The site on this DUF2867 domain-containing protein from Betaproteobacteria posed a mixed chemical problem. Its helices presented a broad, leucine-rich surface to bury, while the neighboring loops and strands exposed backbone groups and charged side chains that needed polar partners or water.

The target sequence was: MPSIARLPLPADSLLQPYAQQQAYTDCYGVPAPGAVTLPQLLEAFYTGGVFKLERALIGLLLRRPATDADAQRLARAETQHFSAWRVEERSANQILLCDLAGATRSWLHVGPAPAGYASTSVDASGQWLYFGSAVIPTRRADGAVHFGVLFWALLGVHRLYSRVLLAQARRALQRRSS

The starting design, a 64-residue minibinder, was: MATTLLFIIAKKIDELTDEIKEMKKNGDDDDDEIKKKEKIVKKLLSLFIPLYEFTVKVLKKVIQ

Predicted starting complex, target first:
Amino acid sequence: MPSIARLPLPADSLLQPYAQQQAYTDCYGVPAPGAVTLPQLLEAFYTGGVFKLERALIGLLLRRPATDADAQRLARAETQHFSAWRVEERSANQILLCDLAGATRSWLHVGPAPAGYASTSVDASGQWLYFGSAVIPTRRADGAVHFGVLFWALLGVHRLYSRVLLAQARRALQRRSS
Amino acid sequence: MATTLLFIIAKKIDELTDEIKEMKKNGDDDDDEIKKKEKIVKKLLSLFIPLYEFTVKVLKKVIQ
């Protein structure tokens, strides 16, 4: 499996408005194991074993249980809510989810290789899988934005977990294509 | 979103902490309202810390 790369946010990413408004954003990418659709990526990501642990904690602590069938409905664009998220925006190749507290965004995308990586694609499709997040800062009364100390403590864990989640999704998609 | 639950808790702690700071600058430090918010922050931290530690343990196991 190719390495997960941390990338600049693509110009057409649904996360761009949040990056322009001083939210924390990130973007991770990996070459797709073949021709992959957004619904296939969503199903692989949201039914994967590592994500299921977070899904179970949300079900217990936020009383928002979710099943693999719920993830499949999200993948097929048959619902606007999944677990502790709602669909904020979606196109044929991107989805943006907002958590119900409004603190974060989740972004998944299937698209062309990023600039500087075109020769590293593993197949003729040239597609890459992308996963990224936004974290919304606190806005103070004077209009200044800041992140609390716990945000900075979470960044390392978040970045590692982001790589793990995308890698799990890619491995699941590779198994299906065989 | 990776670790969404932790970020939700962290954001609420940050918001309450800012509110407490503003209230102390504008009013009595012994205000019952300040003490109520401080108690909520303590409860949120008592949830956050074990959840953070559990998340780290899970990630270490997955990447080994």
């Amino acid at each position: 499996m190719p390495s997960i790369a941390r990338l600049p946010l693509p110009a057409d990413s649904l996360l761009q408005p949040y990056a322009q408004q001083q939210a924390y954003t990130d973007c991770y990418g990996v070459p797709a194991p073949g021709a992959v659709t957004l619904p296939q990526l969503l199903e692989a990501f949201y039914t994967g074993g590592v994500f299921k642990l977070e899904r179970a904690l949300i079900g217990l602590l936020l009383r928002r249980p979710a099943t693999d069938a719920d993830a499949q409905r999200l993948a097929r664009a048959e619902t606007q809510h999944f677990s502790a998220w709602r669909v904020e925006e979606r196109s044929a190749n991107q989805i943006l989810l907002c958590d119900l507290a409004g603190a974060t965004r989740s972004w998944l995308h299937v698209g062309p290789a990023p600039a500087g990586y075109a020769s590293t694609s593993v197949d003729a499709s040239g597609q890459w899988l992308y996963f990224g997040s936004a974290v919304i800062p606190t806005r103070r009364a004077d209009g200044a934005v800041h992140f609390g100390v716990l945000f900075w403590a979470l960044l390392g864990v978040h970045r590692l977990y982001s790589r793990v989640l995308l890698a799990q999704a890619r491995r699941a998609l590779q198994r299906r294509s065989s | 979103m990776a670790t969404t639950l932790l970020f939700i808790i962290a954001k609420k702690i940050d918001e309450l902490t800012d509110e407490i700071k503003e209230m102390k600058k504008n009013g009595d430090d012994d205000d019952d309202e300040i003490k109520k918010k401080e108690k909520i922050v303590k409860k949120l931290l008592s949830l956050f810390i074990p959840l953070y530690e559990f998340t780290v343990k899970v990630l270490k196991k997955v990447i080994q």

The binder's first helix ran from target W85 toward T138 and R140, and its second lay across target L57, V157 and L160. All structures and binding outcomes here were predicted by a model, not measured. Every mutation was made in the binder, and each round built on the best design so far.

Round 1 combined F7Y, F48D and L59V. Binder F7 sat in a pocket of target T104, V135, F151, L154 and H158, while F48 covered target L150 and L154, and L59 met target L160, Y161 and V164. The variant was predicted to bind worse. Tyrosine kept the pocket contacts, but aspartate only grazed target L150 and valine fell short of target V164, suggesting a cost from lost hydrophobic cover.

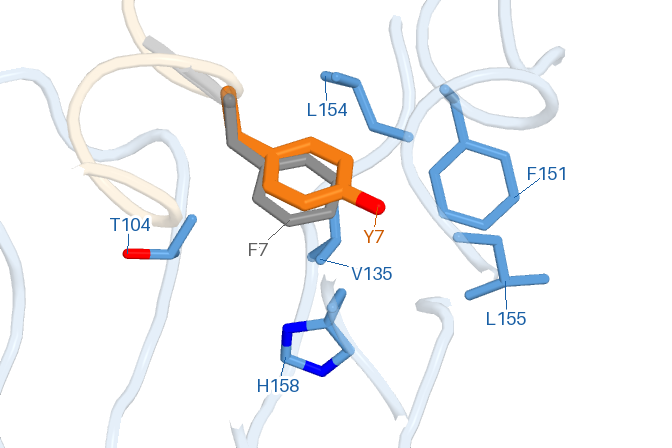
F7Y among target V135, F151, L154 and H158, with the old side chain gray, the new one orange and target residues blue. The close-ups each come from a single predicted structure, whose polar contacts are dashed; some don't hold up in repeat predictions, and the text doesn't count them.

Round 2 made A2G, F7G, A10R and D14Y. Near the pocket held by F7, binder A2 hydrogen-bonded through its backbone to target H158, A10 touched target L150, and D14 hydrogen-bonded to target T138 and H146. Predicted binding was far worse. Arginine reached the backbone of target F147, but G7 left the pocket nearly empty, and G2 and Y14 lost their predecessors' bonds. Those losses probably outweighed the gain.

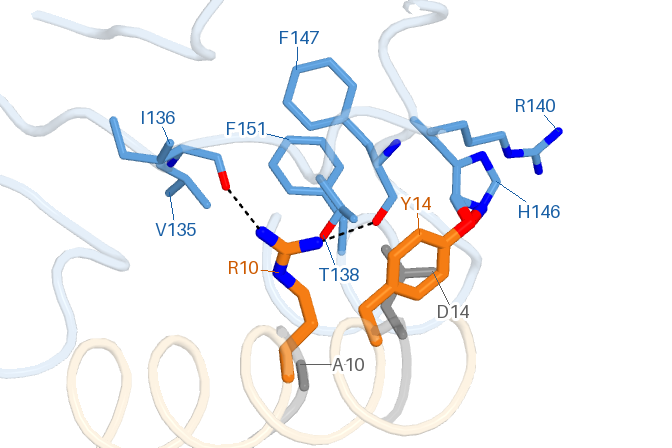
D14Y and A10R near target T138, H146, F147 and F151.

In round 3, M1A and A2D accompanied F7R in the pocket and F48Y over target L150 and L154. Binder M1 had lain against target T104, S133, V135 and H158, and A2 against target Y161. This design was predicted to bind worse. Aspartate bonded to target S133 but approached the like charge of target E54, arginine lost target F151, and tyrosine lost target L154. Poorly placed charges were a plausible cause.

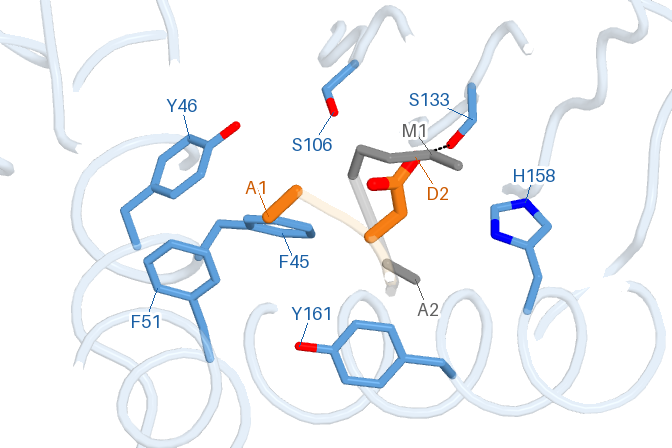
M1A and A2D beside target F45, Y46, S106, S133 and H158.

Round 4 introduced I13A, E15L, D18R and L59H. Binder I13 rested on target L150 and L59 on the patch around target L160, while E15 and D18 only skimmed the region of target T138. The result was predicted to bind far worse and could not be placed reliably on the target. Weakening two hydrophobic contacts may have mattered, but no dependable structure supported an explanation.

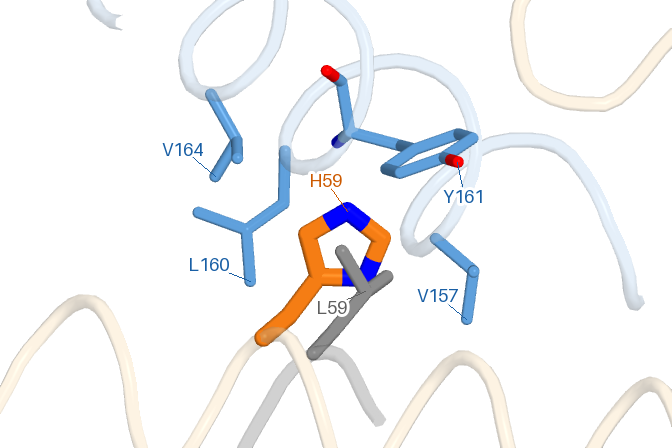
L59H with target V157, L160, Y161 and V164.

Round 5 tried L5K, F7M and I8L. On either side of the pocket residue, binder L5 contacted target L57 and L62, and I8 contacted target D99 and A101. The model predicted worse binding. The binder shifted, with methionine reaching target L155 but leaving T104 and V135, and with K5 and L8 making only glancing contact. The start of the helix had apparently lost some of its fit.

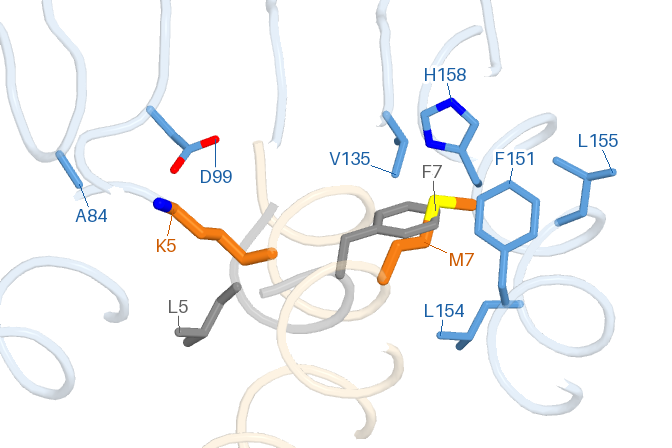
F7M and L5K with target D99, F151, L154, L155 and H158.

A2S, F7L and E15K made up round 6. Binder A2 had engaged target H158 and Y161, F7 had filled the pocket, and E15 had brushed target T138. The trio was predicted to bind worse. Leucine retained the pocket contacts except target H158, serine lost the backbone bond to that histidine, and lysine found no lasting partner. An aliphatic side chain may have been an incomplete substitute for the flat ring.

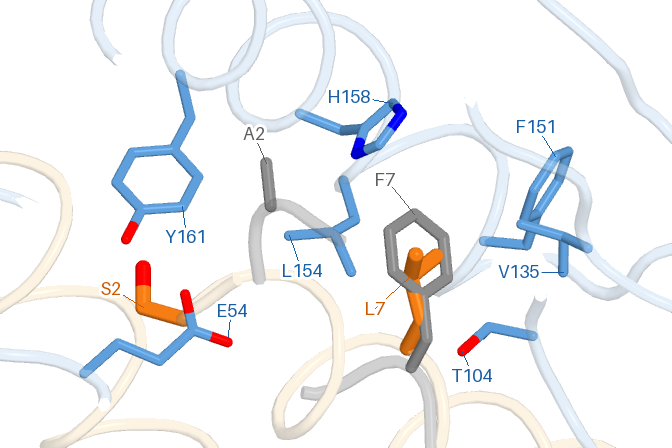
F7L and A2S near target E54, V135, F151, H158 and Y161.

Round 7 brought A2G, K11H, I13T and V62I. Binder K11 touched target A103 and bonded to the backbone of target I136 and P137. Binder A2 met target H158, I13 met target L150, and V62 met target V50 and V164. Predicted binding hardly changed, and the starting design was kept. Histidine preserved the bond to target I136, glycine bonded to target Y161, and T13 and I62 kept the old partners, which likely explained the tolerance.

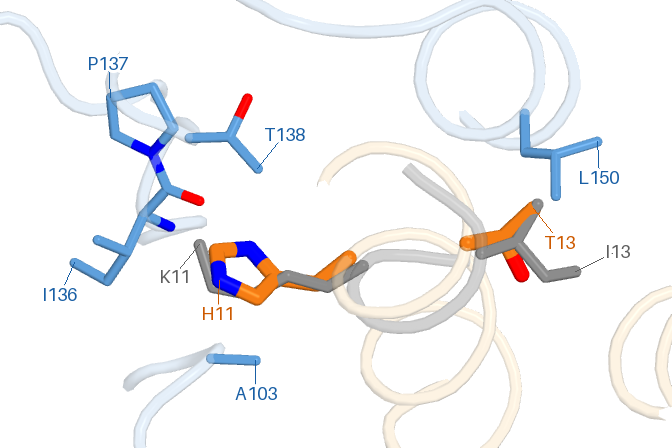
K11H and I13T beside target A103, I136, P137 and L150.

Round 8 tested L5Y, E15H, F48M and V56L. Binder L5 had leaned on target L57 and L62, and F48 on target L150 and L154, whereas E15 and V56 were peripheral. Binding was predicted to be far worse. Tyrosine gained hydrogen bonds to target S83 and W85, but M48 scarcely reached its leucines and binder M1 changed partners. The new bonds seemingly could not repay the disturbed packing.

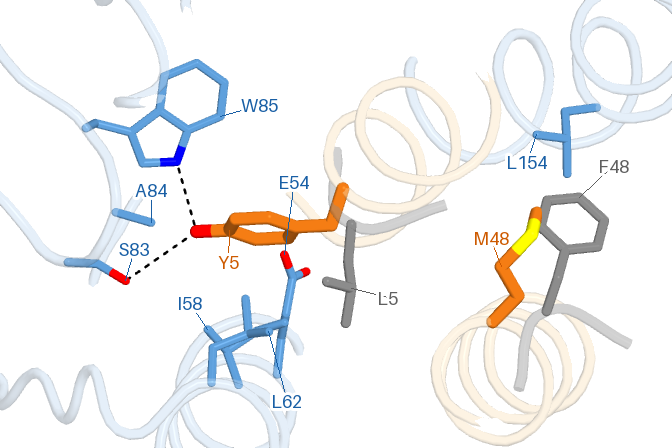
L5Y and F48M with target L62, S83, W85 and L154.

In round 9 the mutations were A2E, D18E and L45F. Binder A2 adjoined target H158 and Y161, D18 hovered near target T138, R140 and H146, and L45 just reached target L150. The variant was predicted to bind about as well as the start and was not kept. Binder E18 formed a salt bridge with target R140, F45 settled on target L150, and E2 reached target L165. Backbone hydrogen bonds lost at the binder's N-terminus may have offset these gains.

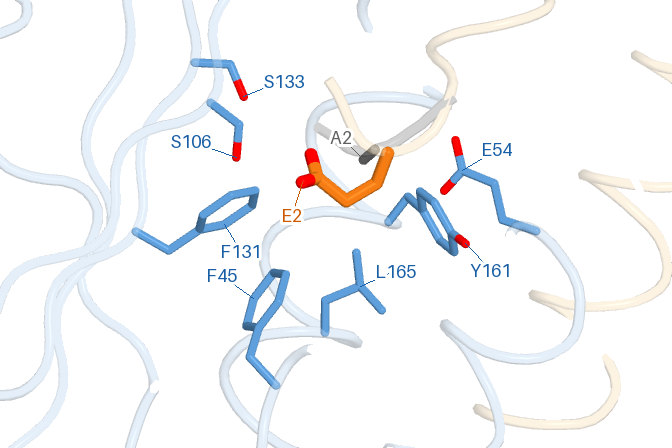
A2E among target E54, S133, Y161 and L165.

Round 10 combined A10H, D14Y and L51R. Binder A10 had faced target L150, D14 had bonded to target T138 and H146, and L51 had covered target L57 and L61. The prediction was for far worse binding, with no trustworthy arrangement of the complex. Crowding, lost hydrogen bonds and a charge among leucines were all possible causes.

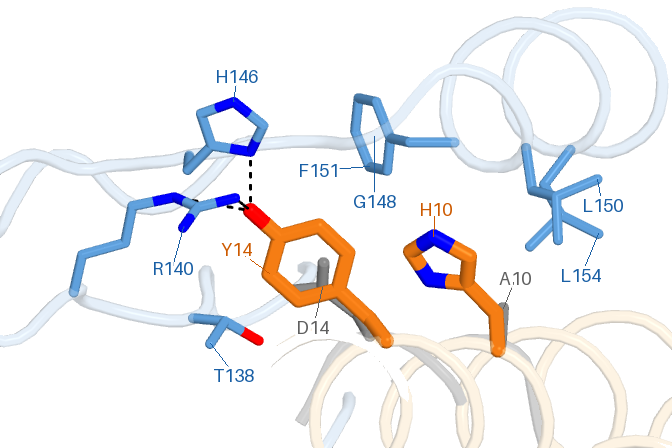
D14Y and A10H with target T138, H146, G148 and L150.

Round 11 made K11L, L51M and Y52F. Binder K11 bonded to the target backbone at I136 and P137, Y52 did so at target A153, and L51 lay on target L57 and L61. This version was predicted to bind worse. Leucine touched target V135 and phenylalanine stayed in place, but neither side chain could donate a hydrogen bond, while methionine kept only target L61. Unpartnered backbone carbonyls probably contributed.

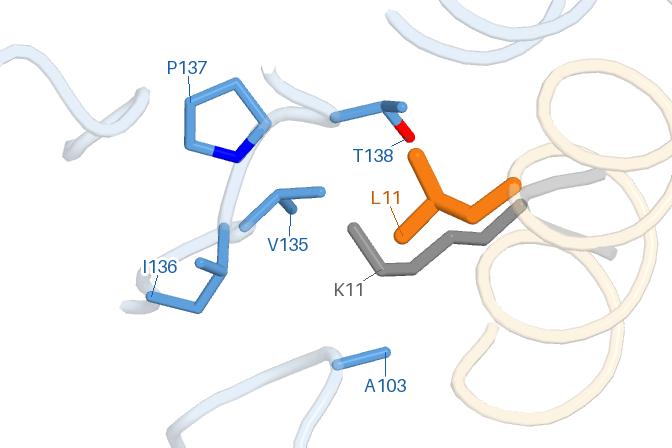
K11L beside target A103, V135, I136 and P137.

Round 12 introduced K11Q, I13T, D18Y and F48W. Binder K11 held the target loop at I136 and P137, I13 and F48 shared target L150, and D18 lay at the fringe of target R140. The design was predicted to bind better and became the best design so far, carrying all four mutations forward. Glutamine kept the bond to target I136, and T13 and W48 retained the old contacts. Tyrosine lay against target R140 and bonded to the backbone of target A141, while binder D14 gained a salt bridge to that arginine. A fuller grip on this region was a likely reason, though no mutation was tested alone.

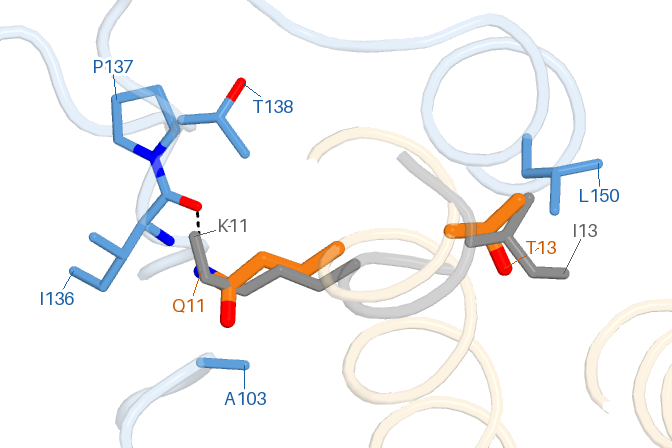
K11Q and I13T near target A103, I136, T138 and L150.

Round 13 applied F7G, D14S and W48L to that new design. Binder F7 occupied the pocket, D14 engaged target T138, R140 and H146, and W48 covered target L150 and L154. Predicted binding became far worse, and no reliable placement emerged. Shrinking two aromatic residues and removing the carboxylate presumably took away too much support at once.

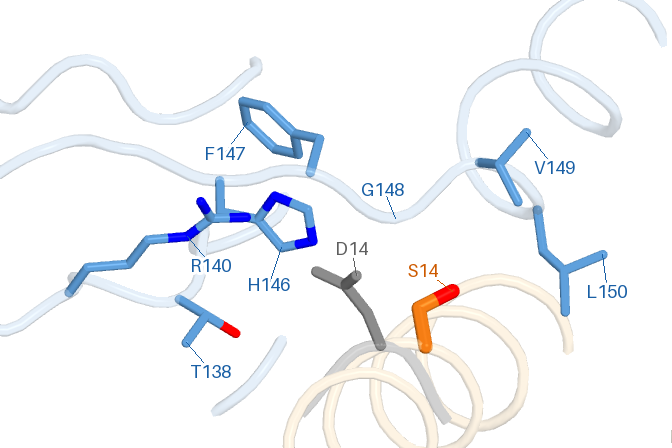
D14S with target T138, R140, H146 and G148.

Round 14 tried T4S, L59Y, V62W and I63T. Binder T4 touched target W85 and D99, while L59, V62 and I63 together covered target V50, L160 and Y161. The variant was predicted to bind far worse than the best design so far. Serine kept only target W85, tyrosine kept only target L160, tryptophan left target V50, and threonine made no steady contact. The end of the second helix seemed better suited to medium-sized aliphatic residues.

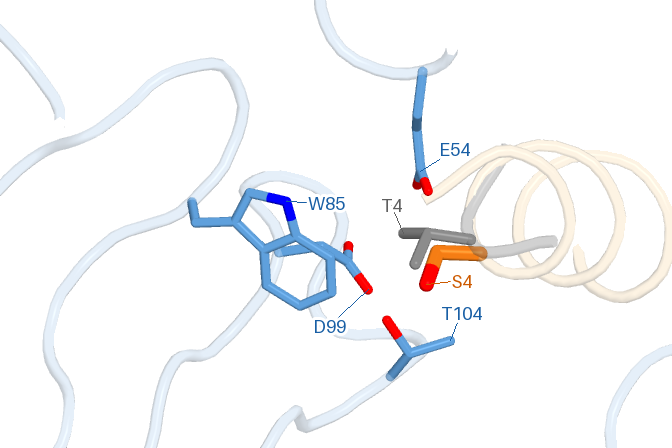
T4S among target E54, W85, D99 and T104.

Round 15 brought A2G, T17E and K21E. Binder A2 now rested on target E54 and L57, and neither T17 nor K21 had a stable partner. The model predicted better binding, and all three were kept. The new residues made little or no contact, although binder T3 gained a hydrogen bond to target H158 and L51 gained contact with target L61. Added negative charge near target R140 may have helped, but the contacts did not settle the cause.

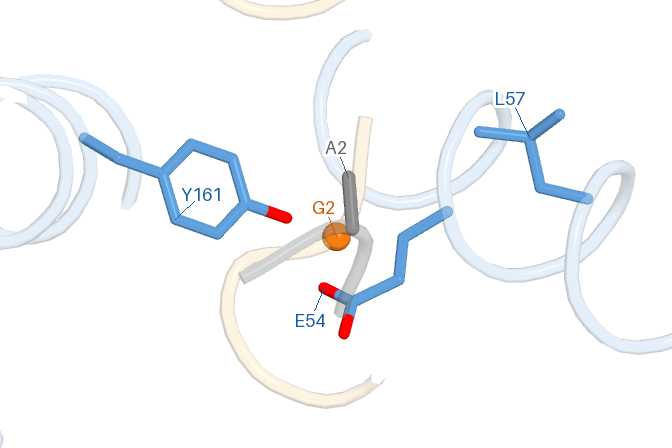
A2G beside target E54, L57 and Y161.

The best design overall carried A2G, K11Q, I13T, T17E, D18Y, K21E and F48W. It had a confidently modelled interface and was predicted to bind better than the start.

Its sequence was: MGTTLLFIIAQKTDELEYEIEEMKKNGDDDDDEIKKKEKIVKKLLSLWIPLYEFTVKVLKKVIQ

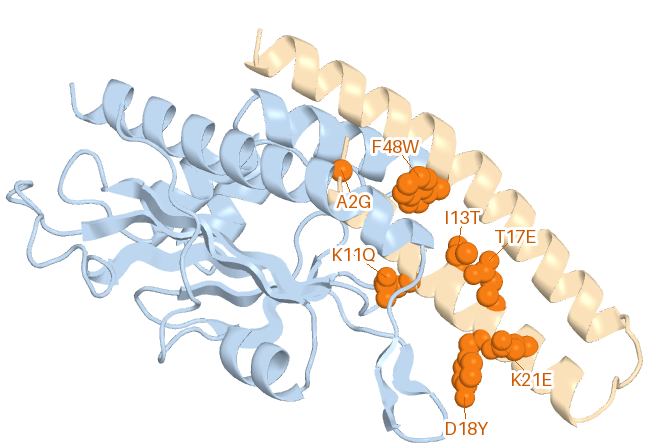
The final complex, with the target pale blue, the binder pale orange and side chains that differ from the start as orange spheres.

Because mutations always came in groups, the preferences at single binder positions remained inferences. The predictions favored phenylalanine at 7, in the pocket between target V135, F151 and H158; every design that replaced it fared worse. They also favored phenylalanine or tryptophan at 48 over target L150, a small residue at 10, and aliphatic side chains at 5, 51, 59, 62 and 63 against the target's helices.

On the polar side, the predictions favored aspartate at 14 for target T138 and H146, and a hydrogen-bond donor at 11 for the backbone of target I136, a role that lysine, histidine and glutamine each filled. Tyrosine at 18 and glutamate at 21 accompanied the gains near target R140, and tyrosine stayed at 52. The changes to avoid, by these predictions, were charges on the hydrophobic face, bulky rings at the end of the second helix, loss of the bonds to the target's loops, and an emptied pocket at position 7.